Side-chain substitutions in a minibinder against a bacteriophage T5 Orf172 DNA-binding domain-containing protein

Target sequence: MQNGKAGNIYIISNLGSFGDNVFKIGMTRRLDPQERVDELGDASVPFRFDVHSFIFSEDAVSLEFKLHEIFNNKRVNKVNLRKEFFNVSIDELEKAVFELEPTAEFNRTMAAEEYWQSLSSDGNYVSMNSDSSGDDEDEPDSVFETATFSN

Starting binder, 90 residues: SEEELVEELERVIKERRERFKDYLRDRRDRRAVRRYRRAARRVRRLARRTADFIDDYEDVAERLDITLFFIDYADGVFEEEERRRRRRRQ

Computed backbone of the complex, before any changes:
């Protein structure tokens, strides 16, 4: 009876496009939520999203609302109408997810593979020696915006 | 028509991303930054022109929100680069 409410919550980040500690929390009714996430990033941002969680719910509309309410005062307010973007730590986010859905899976990894590759290759055709600066970034120390670390 | 404006918006969103990728290939190319910023301004203008009806196009509206967030983020990137250049000249 409630087919219009069932779906998946997705929680995604994009280090090179959003910076550290910014997450989008949304919902999709697609059978494959990964397809939705890929479509969202196609053309809009230069790097693929990292997915931290897909949470199936028979009432995903309500679940999305509850998550948005928990972080309502953390919405990013200084950009044009960023309705579903939140400036929170991954720890806060994981905690809220498990409080609402104890059986959910949550991936803390921010791989950001395309972003790190873009820094090491610097847009040039790669030579064997051109990736040295990217190799010494072994710790994701805040992973704050490093796209401007050089001229 | 609304549909024509939405189609144009989607095209400019894609062009803007390609201009940002051009910048990523050569971060010292100031022409690449200018071309990106021109496309980003076009996205902002189209976002304003479609504001009254874009929410009826839910898929595009969500992608536009992501695009506008990135445009503001990229402005911060360019500002930080300018700040670093000024410090090095001192």
């Amino acid at each position: 009876m409630q087919n219009g409410k069932a779906g998946n919550i997705y929680i995604i980040s994009n280090l090179g496009s959003f910076g550290d500690n910014v997450f989008k929390i949304g919902m999709t009714r697609r059978l494959d939520p990964q397809e939705r996430v890929d479509e969202l990033g196609d053309a809009s941002v230069p790097f693929r999203f990292d997915v931290h969680s897909f949470i199936f719910s028979e009432d995903a509309v309500s679940l999305e609302f509850k998550l948005h309410e928990i972080f309502n005062n953390k919405r990013v307010n200084k950009v044009n109408l960023r309705k579903e973007f939140f400036n929170v730590s991954i720890d806060e986010l994981e905690k809220a997810v498990f409080e609402l859905e104890p059986t959910a899976e949550f991936n803390r990894t921010m791989a950001a593979e395309e972003y790190w590759q873009s820094l090491s290759s610097d847009g040039n055709y790669v030579s064997m020696n051109s990736d040295s600066s990217g190799d010494d970034e072994d710790e994701p120390d805040s992973v704050f915006e490093t796209a401007t670390f050089s001229n | 028509s609304e549909e024509e404006l939405v189609e144009e918006l989607e095209r400019v969103i894609k062009e803007r991303r390609e201009r940002f990728k051009d910048y990523l290939r050569d971060r010292r190319d100031r022409r690449a930054v200018r071309r990106y910023r021109r496309a980003a301004r076009r996205v902002r203008r189209l976002a304003r022109r479609t504001a009254d009806f874009i929410d009826d196009y839910e898929d595009v509206a969500e992608r536009l929100d992501i695009t506008l967030f990135f445009i503001d983020y990229a402005d911060g990137v360019f500002e930080e680069e300018e700040r670093r250049r000024r410090r090095r000249r001192q």

The site on this Orf172 domain-containing protein combines a hydrophobic patch (Phe18, Val22, Leu40, Phe49, Phe85), a loop spanning Asp42 to Phe47, and charged residues including Lys24 and Arg36. The binder meets it mainly through helices 1 and 3. All structures and effects on binding are computational predictions, not measurements. Substitutions always refer to the binder, and each design is made from and compared with the current lead, initially the starting sequence.

1. Y23E with R27I is expected to weaken the complex greatly. Binder Tyr23 in helix 1 has no stable target contact, and the loop residue Arg27 only grazes target Ser118, Leu119 and Asp122. The variant cannot be placed reliably, so contacts offer no explanation.

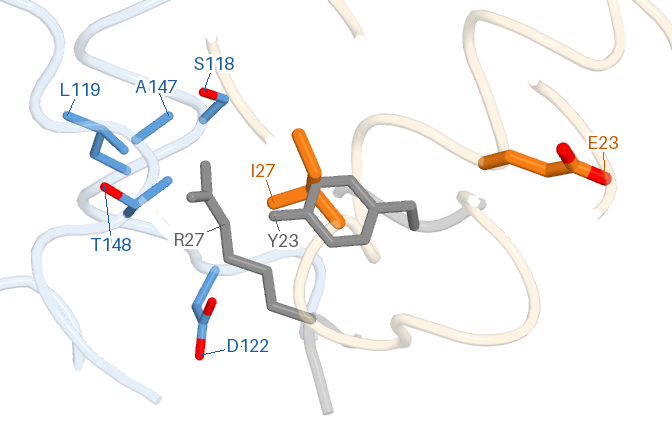
R27I and Y23E overlaid on the earlier pose near target Ser118, Leu119 and Asp122, with old side chains gray, new ones orange and target residues blue. The close-ups each come from a single predicted structure, whose polar contacts are dashed; only those that persist from model to model count as bonds in the text.

2. For R27L with F70A, the predicted result is a large loss of binding. Binder Phe70 in helix 3 rests against target Ser17, Val45 and Pro46, whereas alanine scarcely reaches the first two. Leu27 only brushes target Val126, and the binder shifts. Lost aromatic packing is a plausible cause, though neither substitution is isolated.

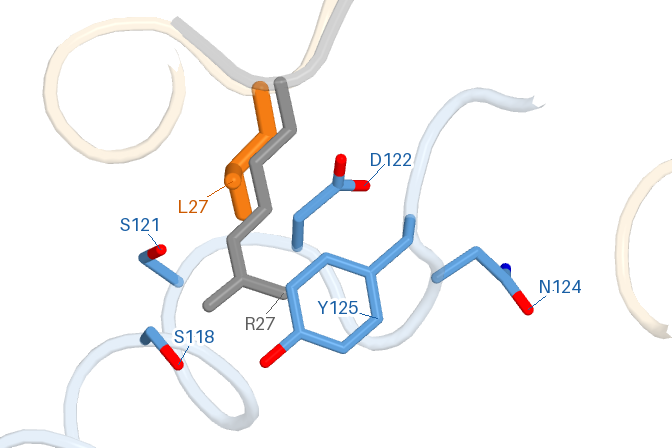
R27L near target Ser118, Asp122 and Tyr125, with the old binder overlaid on the new pose.

3. E62A with Y73L appears to impair modelled binding. In helix 3, Glu62 hydrogen-bonds to target Tyr10 and forms salt bridges with Lys24 and Arg36, none of which alanine can do. Binder Tyr73 covers the target loop from Gly16 to Gly19, while leucine keeps only Phe18. Either loss could be responsible.

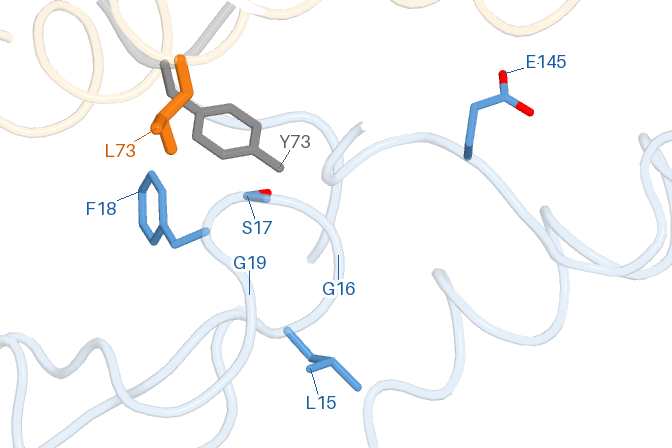
Y73L beside target residues Leu15 to Gly19.

4. Making E15R and R17A raises predicted binding, and this design becomes the current lead. Both lie in helix 1, where position 15 has no lasting target contact in either form. Ala17 gives up arginine's salt bridge to target Asp42 but still touches Ala43. As the pose adjusts, binder Thr67 meets target Ser44. The bridge seems dispensable, although the source of the gain is unclear.

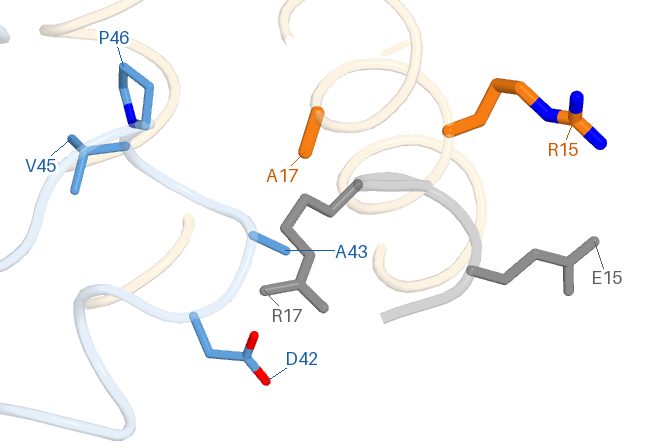
R17A and E15R with target Asp42, Ala43, Val45 and Pro46.

5. R41T with R85S is expected to leave the complex about as stable as before. These positions, in helices 2 and 3, do not engage the target with either side chain, which fits the outcome. Design 4 remains the current lead.

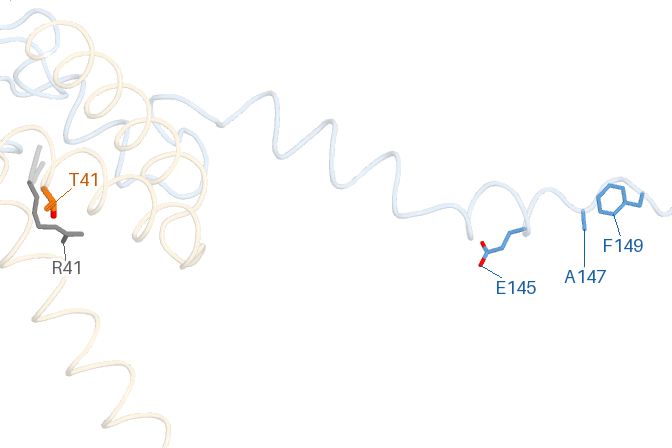
R41T with target Glu145, Ala147 and Phe149.

6. For F69V with E81R, predicted binding is roughly level with the current lead, which is retained. Both are in helix 3. Val69 keeps phenylalanine's contacts with target Phe18 and Phe85 but loses Val22 and Val76, while position 81 goes from no contact to grazing target Val126. Binder Asp65 also loses a salt bridge to target Arg82. A smaller hydrophobic residue may suffice at position 69.

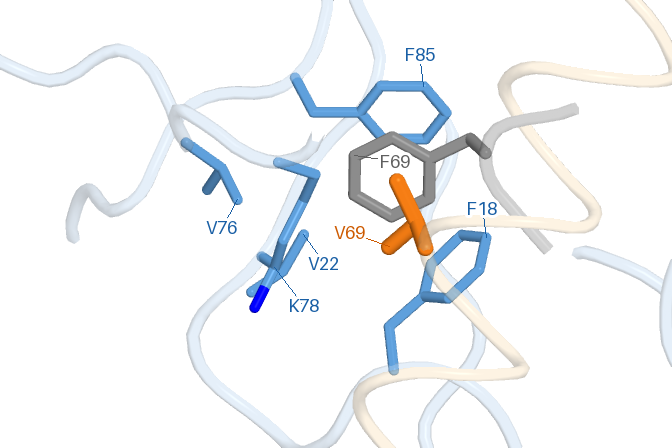
F69V with target Phe18, Val22, Val76 and Phe85.

7. R16S with R27I appears to impair modelled binding severely. Arg16 in helix 1 hydrogen-bonds to the backbone of target Ala43 and Ser44, which the short serine does not reach. Ile27 finds target Tyr125 in a shifted pose. Arg16 may help anchor helix 1, but its effect cannot be separated from that of replacing Arg27.

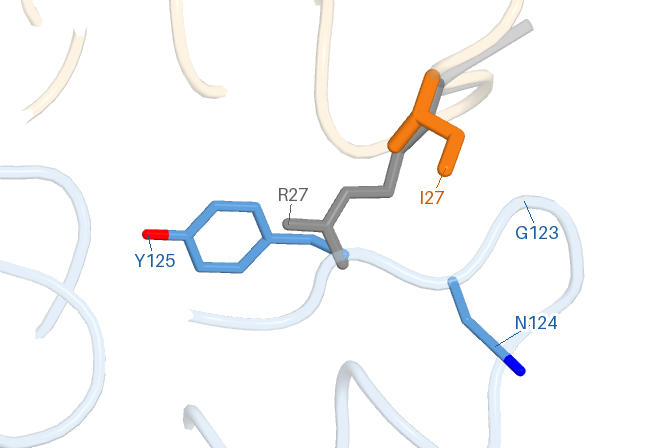
R27I near target Gly123, Asn124 and Tyr125, with the old binder overlaid on the new pose.

8. With L24K and E58R, predicted binding falls sharply. Leu24 in helix 1 lies against target Phe47, whereas lysine only skims Gly16 and Tyr115. Position 58 in helix 3 remains out of contact. The binder moves, and its Ile66 loses target Phe18. A charged side chain probably suits this hydrophobic contact poorly.

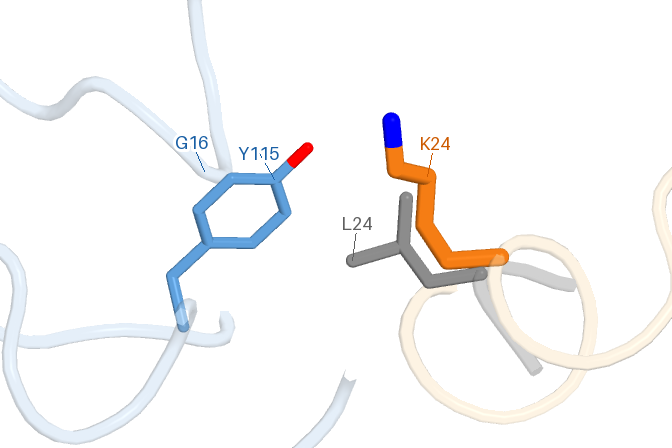
L24K near target Gly16 and Tyr115, with the old binder overlaid on the new pose.

9. E62M with E81A is expected to weaken the complex. Methionine preserves contact with target Leu40 but forfeits glutamate's bonds to Tyr10, Lys24 and Arg36. Binder position 81 is uninvolved before and after, so the missing carboxylate is the likelier cause, as it may be in design 3.

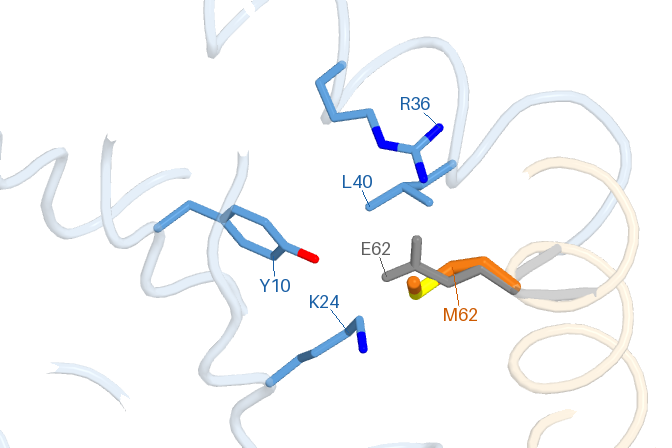
E62M with target Tyr10, Lys24, Arg36 and Leu40, with the old binder overlaid on the new pose.

10. For R27E with R85H, the prediction is a large loss relative to the current lead. Glu27 lacks arginine's slight contact with target Leu119, and binder position 85 still makes none. Because position 85 tolerates serine in design 5, the charge reversal at 27 is more suspect, but the contacts explain little.

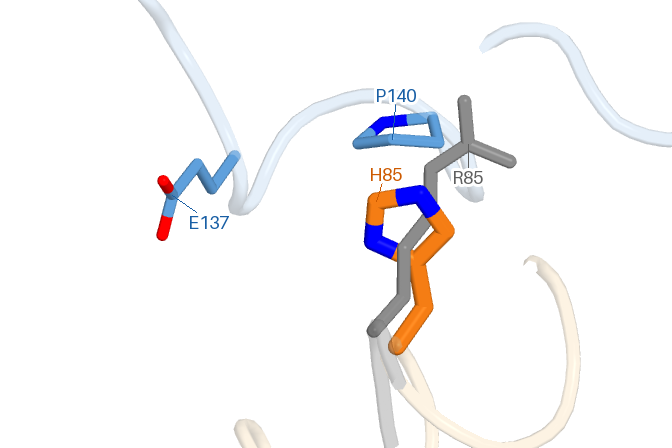
R85H with target Glu137 and Pro140, with the old binder overlaid on the new pose.

11. D26M with I66Q appears to impair modelled binding greatly. Ile66 in helix 3 nestles among target Phe18, Lys24, Leu40, Ser44, Phe49 and Phe85. Glutamine hydrogen-bonds to Ser44 and the Leu40 backbone but loses Phe18 and Lys24. In the binder loop, Met26 settles on target Met128, where aspartate only brushes Val126. The new contacts probably cannot repay placing a polar amide in a largely hydrophobic pocket.

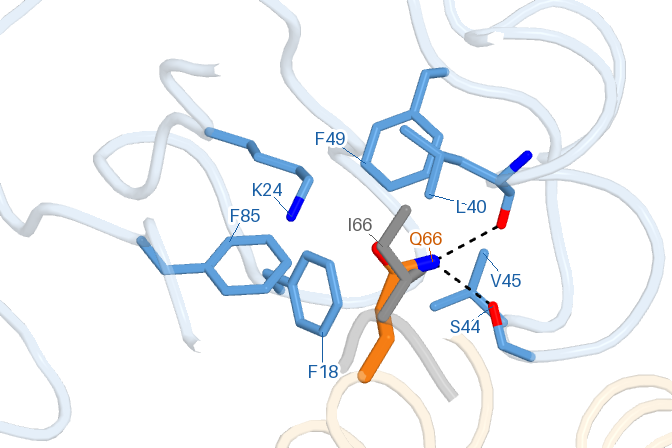
I66Q among target Phe18, Lys24, Leu40, Ser44, Phe49 and Phe85.

12. Introducing Y23N and R89K lowers predicted binding steeply. Neither position holds a target contact before or after, yet the pose shifts and binder Arg16 loses its hydrogen bonds to the target backbone. Since design 1 also replaces Tyr23, that residue may support the binder's own shape, though this is conjecture.

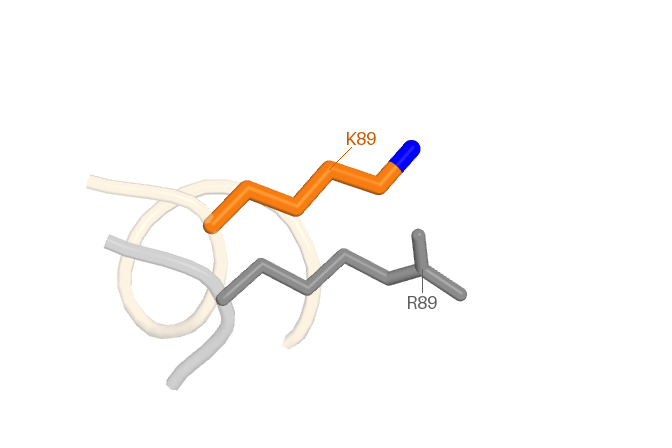
R89K, with the old binder overlaid on the new pose and no target residue close enough to draw.

13. R27S with Y73F is expected to weaken the complex. Phe73 preserves tyrosine's packing on target Ser17, Phe18 and Gly19, while Ser27 loses the light contact with target Leu119. These small changes do not explain the decline, but every design replacing Arg27 is predicted to bind less well.

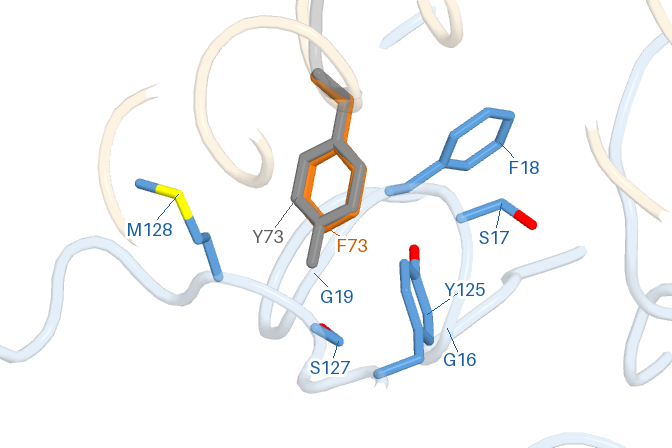
Y73F beside target Ser17, Phe18 and Gly19, with the old binder overlaid on the new pose.

14. For R35A with R63Y, the predicted result is a gain in binding, making this the current lead. Position 35 in helix 2 has no target contact either way. In helix 3, Arg63 touches only target Leu40, whereas tyrosine also lies against Asp42 and Ser44 and hydrogen-bonds to the Asp42 backbone. A broad ring with a polar tip plausibly suits this edge of the patch, although R35A may contribute.

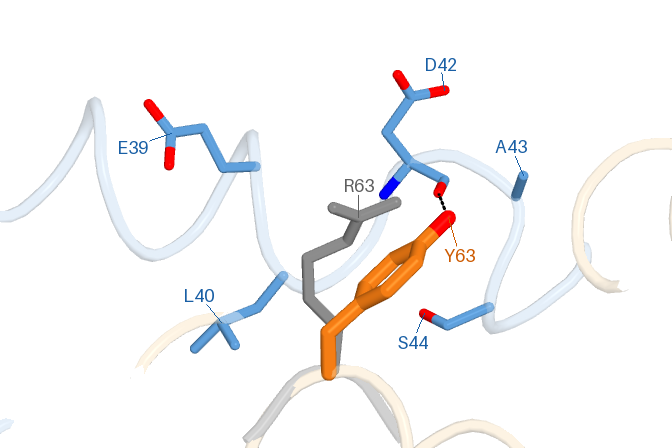
R63Y with target Leu40, Asp42, Ala43 and Ser44.

15. E62L with Y63L appears to impair modelled binding severely. Leu62 keeps only target Leu40, losing glutamate's polar network. Leu63 touches target Ala43 and Ser44 but loses Leu40 and the hydrogen bond to Asp42. Binder Asp59 also loses its packing and hydrogen bond with target Arg36. Hydrophobic bulk alone seems a poor replacement for these polar interactions.

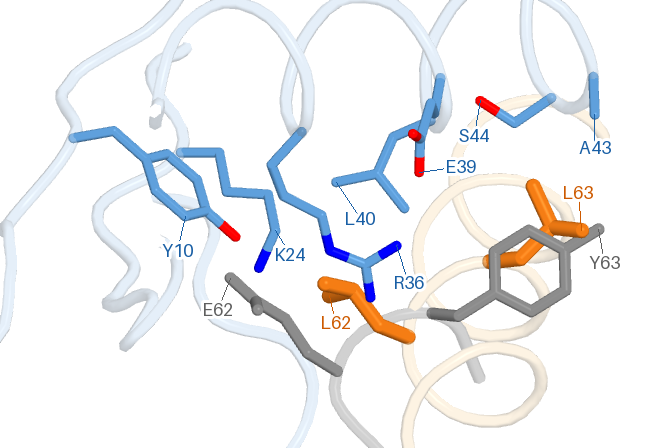
E62L and Y63L with target Tyr10, Lys24, Arg36, Leu40, Ala43 and Ser44.

Design 14 is the best overall, carrying E15R, R17A, R35A and R63Y. Its interface is confidently modelled, and it is predicted to bind far better than the starting binder.

Final sequence: SEEELVEELERVIKRRAERFKDYLRDRRDRRAVRAYRRAARRVRRLARRTADFIDDYEDVAEYLDITLFFIDYADGVFEEEERRRRRRRQ

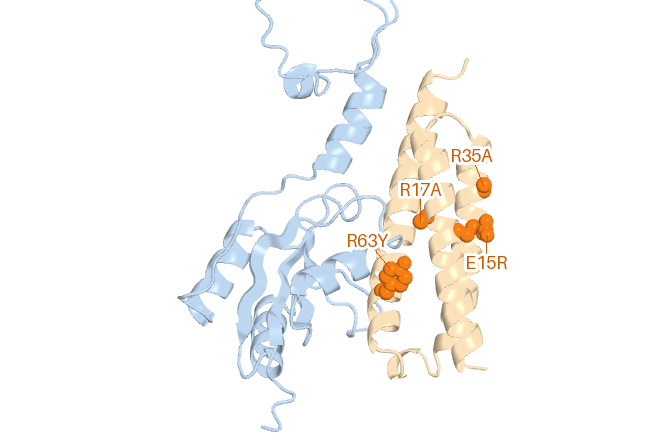
The final complex, with the target pale blue, the binder pale orange and side chains that differ from the start as orange spheres.

Although substitutions come only in pairs, the predictions favor a hydrophobic face on binder helix 3 with a polar border. Ile66 fills the target's central pocket, Phe70 and Tyr73 cover the adjoining loops, and position 69 accepts phenylalanine or valine. Binder Glu62 supplies a carboxylate for target Tyr10, Lys24 and Arg36, with Asp59 bridging to target Arg30 and Arg36. Binder Tyr63 adds packing and a backbone hydrogen bond at target Asp42.

On helix 1, the predictions favor Arg16 for the backbone of target Ala43 and Ser44 and Leu24 for target Phe47, while alanine suffices at 17. They also favor keeping binder Tyr23 and Arg27, the latter hydrogen-bonded to target Ser118 in the final model, despite their sparse contacts. They argue against polar or charged residues at 24 and 66, nonpolar residues at 62, and trimming the rings at 63, 70 and 73.